# A minibinder interface on a Christensenella thioesterase family protein

The target was a thioesterase family protein from Christensenella. Its site comprised a largely hydrophobic helix face, bordered by strands and loops.

Target sequence: MEQTKTAYAETTHIVMSEDINQLGNLHGGTLMQWVDIIGAVAATRHAHSTVTTAALDSMDFKHPVPLGAIVTLQAAVTWTGRTSLEVRVDVYSEKSNCVVKKRTNTAYLVFVALGYDGKPHEVPPFTPRTDSEKREYERAARRREARLARKNSEEE

Starting minibinder, 89 residues: SSREKFNVFRLQNKLKLEIRKGEVDEEKIKELIKNEFEVAKSFKEEDRKKMRKRTKDLYKALKEYKGPKDNDKIYDAIQNAQRVLVEDF

All structures and binding outcomes here were computed predictions, with nothing measured in an assay.

Binder helix 1 laid F6, F9 and R10 against the target helix spanning Q33 to R45. Binder helix 4 reached from the target's Y116 loop to R45, and the terminal F89 rested on target I38 and V41. Each step made two replacements in the running best, initially the starting design.

## The central helix and the Y116 loop

Step 1, Y75M with V86H, ranked far worse than the start. Binder Y75 had hydrogen-bonded to target T50 and leaned on Y116, while V86 had sat against target V41, T44 and R45. Losing the hydroxyl or crowding the helix could have been responsible, but the variant had no reliable pose.

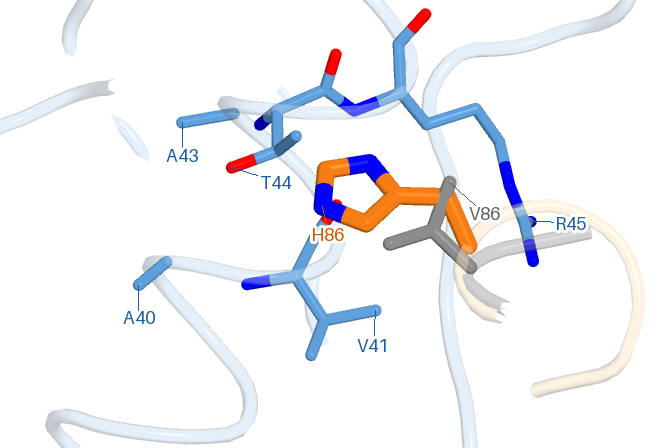
V86H overlaid on the earlier pose, with the old side chain gray, the new one orange, and target residues including V41, T44 and R45 blue. Here and below, any dashes link polar atoms that lie close in one sampled model; a bond that most other predictions lack is treated as absent in the text.

Step 2, F6M with D72K, was predicted to bind far more tightly and became the running best. Binder M6 kept the phenylalanine's contacts with target H13, W34 and I37 but dropped T11 and I38. Binder K72 lay against target Y116, as the aspartate had. Flexible methionine may have fitted better, or lysine may have suited the neighbourhood of acidic target D117. Both were carried forward.

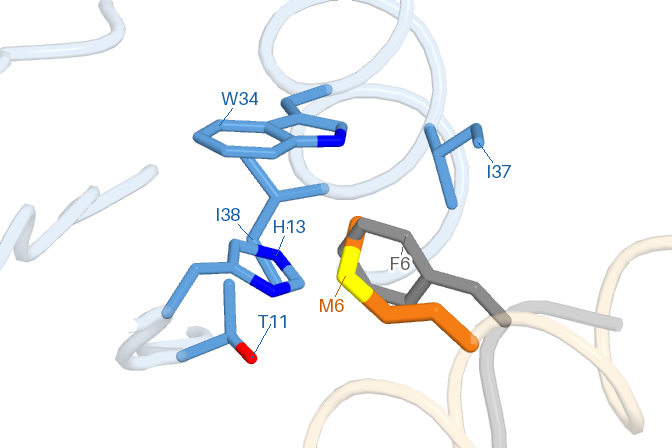
F6M among target T11, H13, W34, I37 and I38.

With R20I and R83F, step 3 ranked far worse. Binder R20 had lain along target Y116 to G118, and R83 had hydrogen-bonded to the target's H48 backbone. The binder moved to a different pose, leaving I20 without a lasting partner and putting F83 against target A55 and R147.

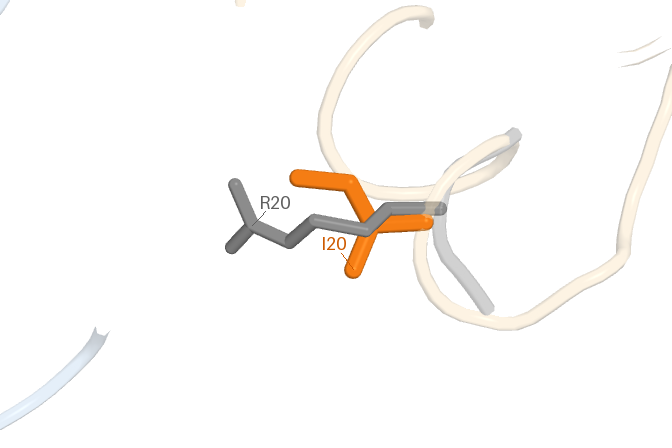
R20I, with the old binder overlaid on the new pose and no target residue near enough to draw.

M6Y and K72F, in step 4, gave far weaker predicted binding. Rigid rings replaced flexible chains beside target W34 and Y116 respectively. They may have fitted poorly, although the complex was too uncertain to show this.

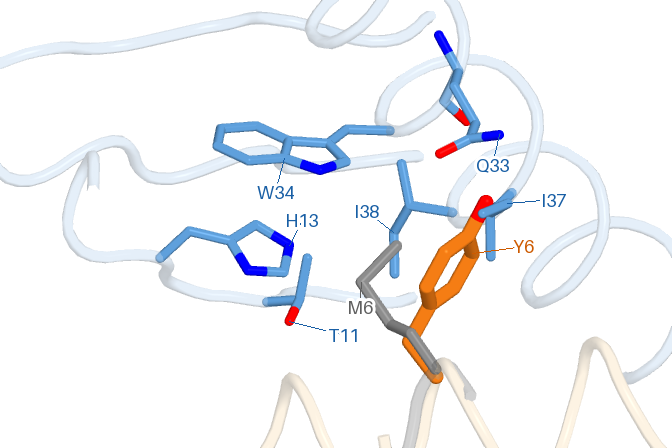
M6Y overlaid on the earlier pose near target H13, W34 and I37.

## The strand edge and the binder's ends

Step 5 paired R3I with F9S and ranked far worse. Binder R3 had hydrogen-bonded to the target's I14 backbone and formed a salt bridge with D19, neither of which an isoleucine side chain can do. Serine removed the ring covering target A40, V41 and T44. No dependable pose emerged.

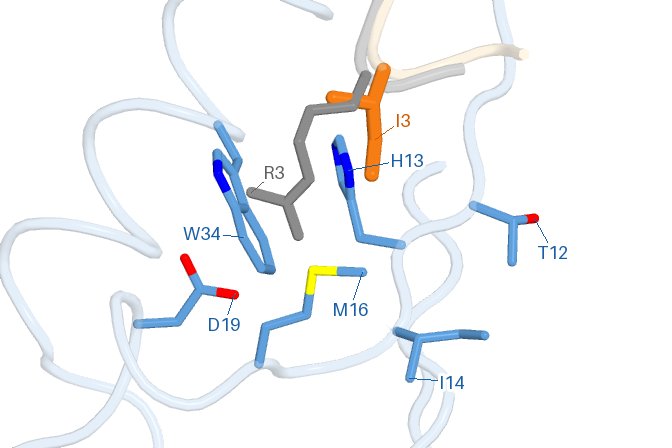
R3I overlaid on the earlier pose beside target I14, M16 and D19.

R3F and F89I made the step 6 variant rank far worse. Binder F3 found no stable contact in place of arginine's polar bonds. Binder I89 reached only target V41, whereas phenylalanine had also covered A9 and I38. New backbone hydrogen bonds from helix 4 apparently did not compensate.

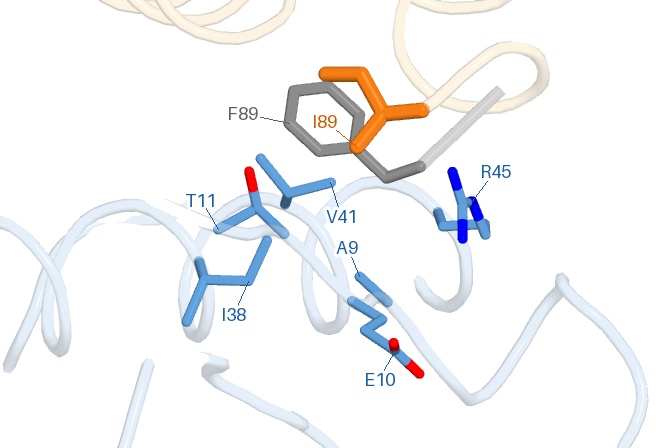
F89I near target A9, I38 and V41.

Step 7, combining R20I and Y75F, was predicted to bind far more weakly. Both original binder residues had touched target Y116, and phenylalanine lacked the hydroxyl available to Y75 for bonding to target T50. That loss was a plausible cause, but the binder could not be placed reliably.

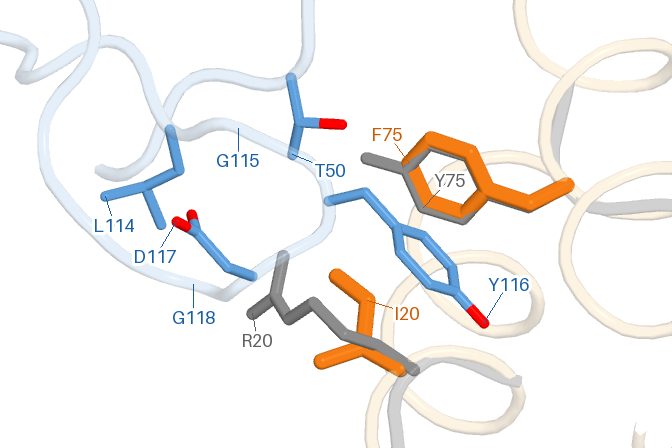
R20I and Y75F overlaid on the earlier pose by target T50 and L114 to G118.

In step 8, R10K with F89V ranked worse. Binder K10 preserved arginine's packing against target I37. Binder V89 kept target V41 and gained a backbone hydrogen bond to R45, but lost A9 and I38. As with isoleucine, a short branched chain seemed unable to span that patch.

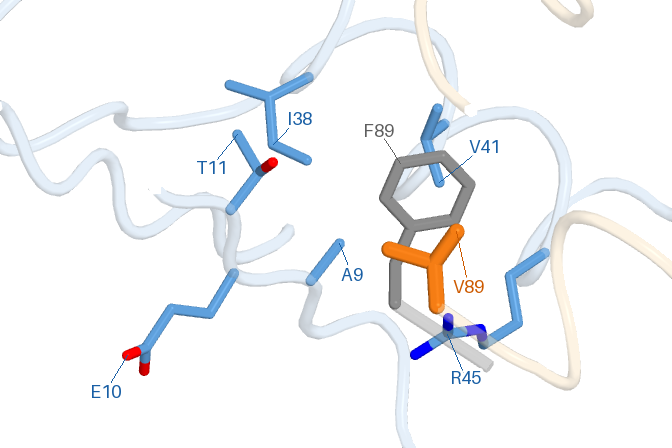
F89V near target A9, I38, V41 and R45.

Step 9 introduced R3T and Y75L, and predicted binding became far weaker. Threonine had no charge to pair with target D19, and leucine no hydroxyl to offer target T50. Polar anchors were thus removed at both ends of the site, and the pose was unresolved.

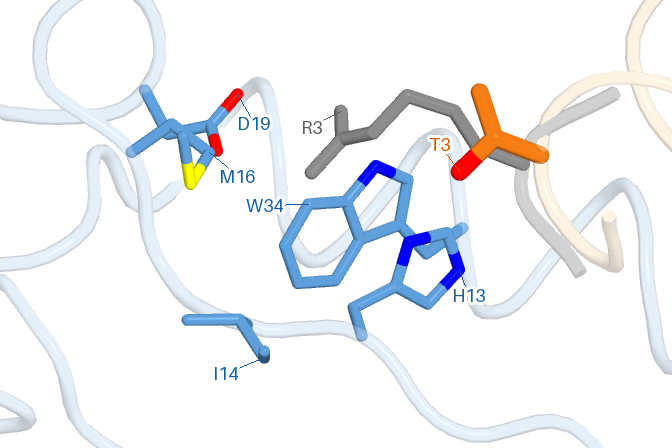
R3T beside target H13, I14 and D19.

## The helix face and its R45 and H48 end

F9S and R83F, tried in step 10, ranked far worse. Binder S9 held none of the ring's contacts with target A40, V41 and T44. In an altered pose, binder F83 met target R147, giving up arginine's hydrogen bond to H48.

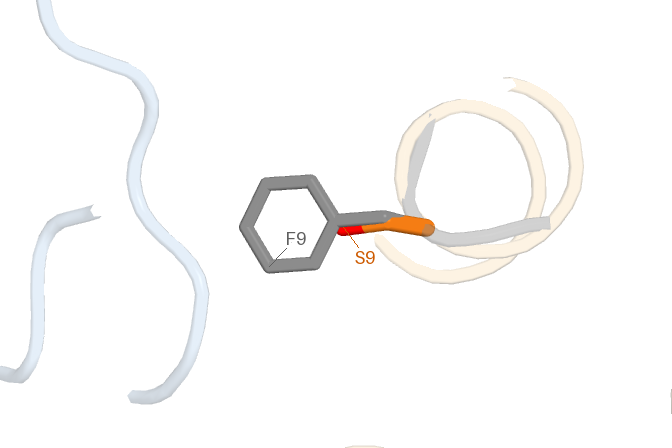
F9S, with the old binder overlaid on the new pose and no target residue within drawing range.

Step 11, M6W with E87A, was predicted to bind far more weakly. Despite its size, binder W6 touched only target H13 and I37, losing W34. Binder A87 exchanged glutamate's packing and salt bridge with target R45 for a backbone hydrogen bond, and binder F89 lost target A9. Excess bulk or the missing charge could each have contributed.

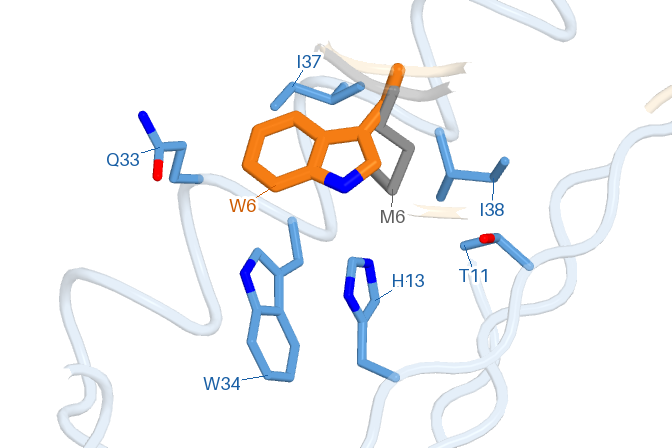
M6W among target H13, W34 and I37.

The R83L and F89M variant of step 12 ranked far worse. Binder L83 rested against target H48 without arginine's hydrogen bond. Binder M89 kept target V41 and bonded backbone to backbone with E10, but left A9 and I38, again suggesting that this patch suited a broad ring.

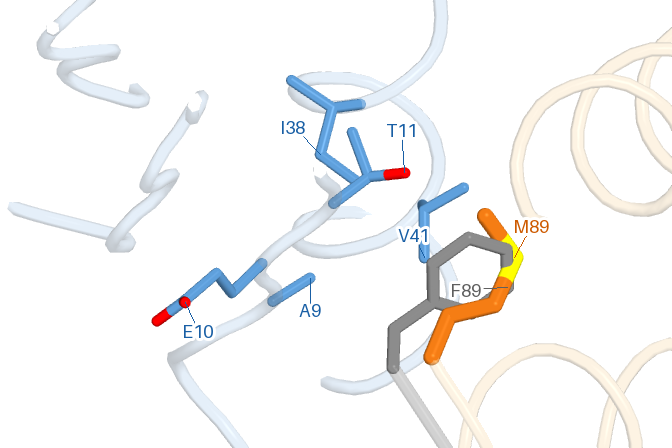
F89M near target A9, E10, I38 and V41.

For step 13, I19L and R83F gave weaker predicted binding. Binder I19 had only grazed target Y116, and L19 had no persistent contact. The pose changed, with binder F83 against target A55 and R147 as in step 3, so the ring may have encouraged an alternative placement.

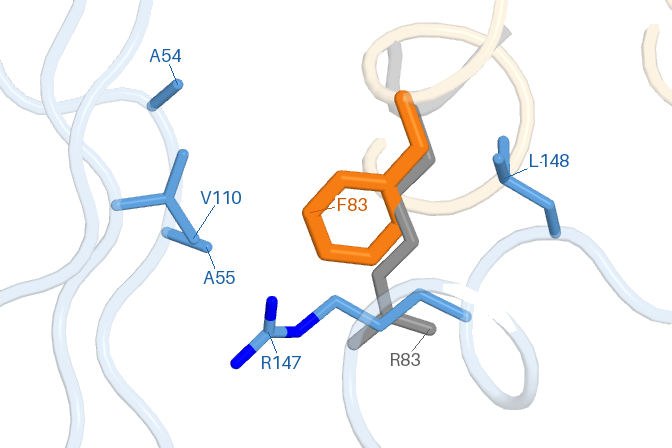
R83F near target A55 and R147, with the old binder overlaid on the new pose.

Step 14 brought K72I and V86P and ranked far worse. Binder K72 had contacted target Y116, and V86 had nestled against target V41, T44 and R45. Proline lacks a backbone amide hydrogen and may have distorted the end of helix 4, though there was no trustworthy pose to inspect.

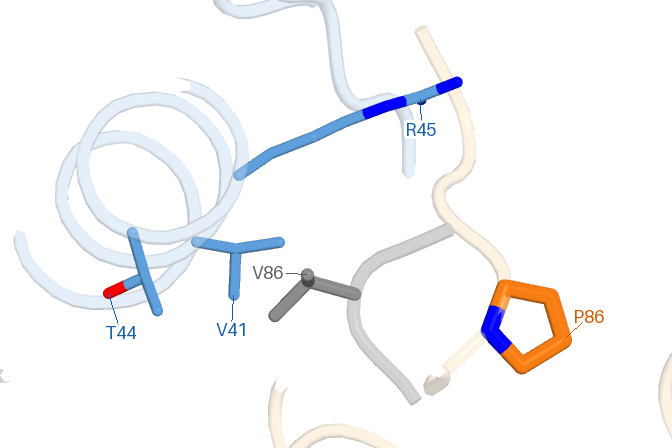
V86P overlaid on the earlier pose against target V41, T44 and R45.

## The T50 surface and the adjoining helix

With K16L and R20I, step 15 was predicted to bind far more tightly, and both replacements entered the running best. Binder L16 gave up lysine's hydrogen bond to target T50 and only brushed that residue. Binder I20 lay against target L114 and Y116, where arginine had followed Y116 to G118. Elsewhere, binder L17 met target T50, binder N13 hydrogen-bonded to the target's V51 backbone, and binder M6 reached target I38.

The nonpolar pair may have let helix 1 settle more closely. Because R20I had also appeared in steps 3 and 7, both far worse, it could not take the credit alone.

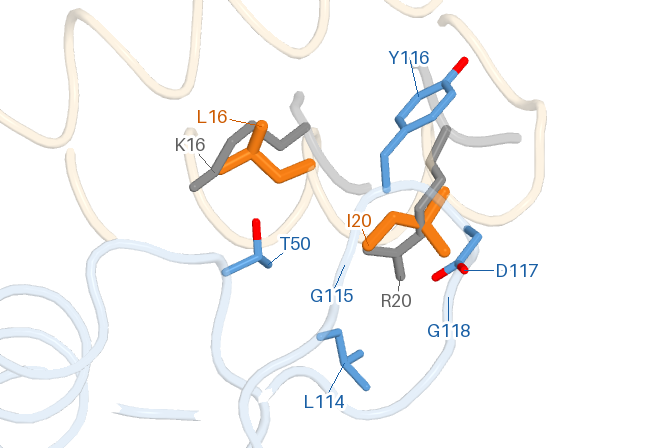
R20I and K16L beside target T50, L114 and Y116.

Step 16, E26K with R83F, ranked about the same and was not carried forward. Binder position 26, on helix 2, had no lasting target contact with either side chain. Binder F83 traded the hydrogen bond to target H48 for packing against T44, H48 and S49, while binder Q79 gained a hydrogen bond to target T50. These changes may have balanced, with the ring now accommodated at the original site.

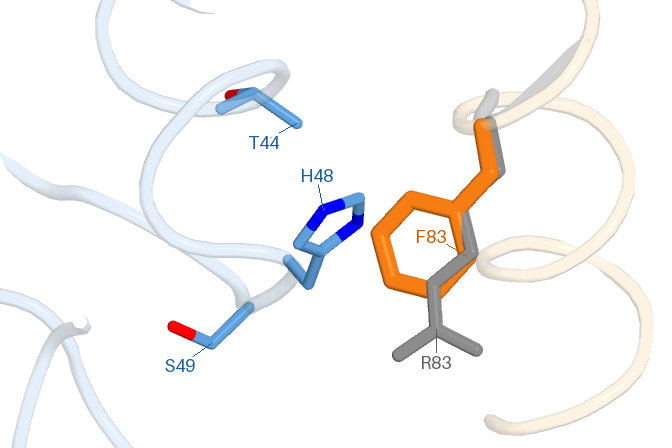
R83F against target T44, H48 and S49.

F9A and R10P, in step 17, led to far weaker predicted binding. Alanine removed the ring lying on target A40, V41 and T44. Proline replaced the arginine against target I37 and probably disturbed helix 1. The binder's placement was uncertain.

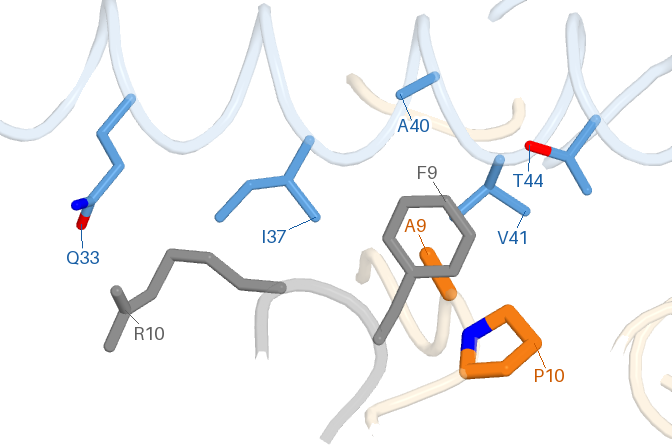
F9A and R10P overlaid on the earlier pose near target I37, A40, V41 and T44.

## The whole interface

The best design overall came from step 15. It carried F6M, K16L, R20I and D72K and ranked far better than the start, with a confidently predicted interface.

Final sequence: SSREKMNVFRLQNKLLLEIIKGEVDEEKIKELIKNEFEVAKSFKEEDRKKMRKRTKDLYKALKEYKGPKDNKKIYDAIQNAQRVLVEDF

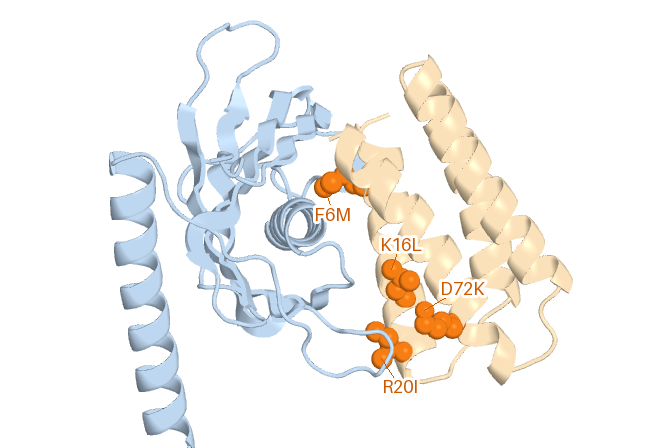
The final complex, with the target pale blue, the binder pale orange and side chains differing from the start as orange spheres.

Since replacements came in pairs, preferences at single positions remained inferences. At the centre, the predictions favored nonpolar coverage of the target helix from W34 to T44: flexible methionine at binder position 6, phenylalanine at 9 and 89, and compact valine at 86. Toward target T50, L114 and Y116, they favored aliphatic side chains at binder positions 16 and 20 together, alongside L17 and K72.

Around that core, they favored keeping polar anchors: binder R3 for target I14 and D19, binder Y75 for target T50, and binder E87 for target R45. Arginine was the safer choice at binder position 83, where phenylalanine was tolerated only in a design carrying L16 and I20. The predictions argued against removing those anchors, shrinking F9 or F89, putting tyrosine or tryptophan at position 6, and placing proline in either contacting helix.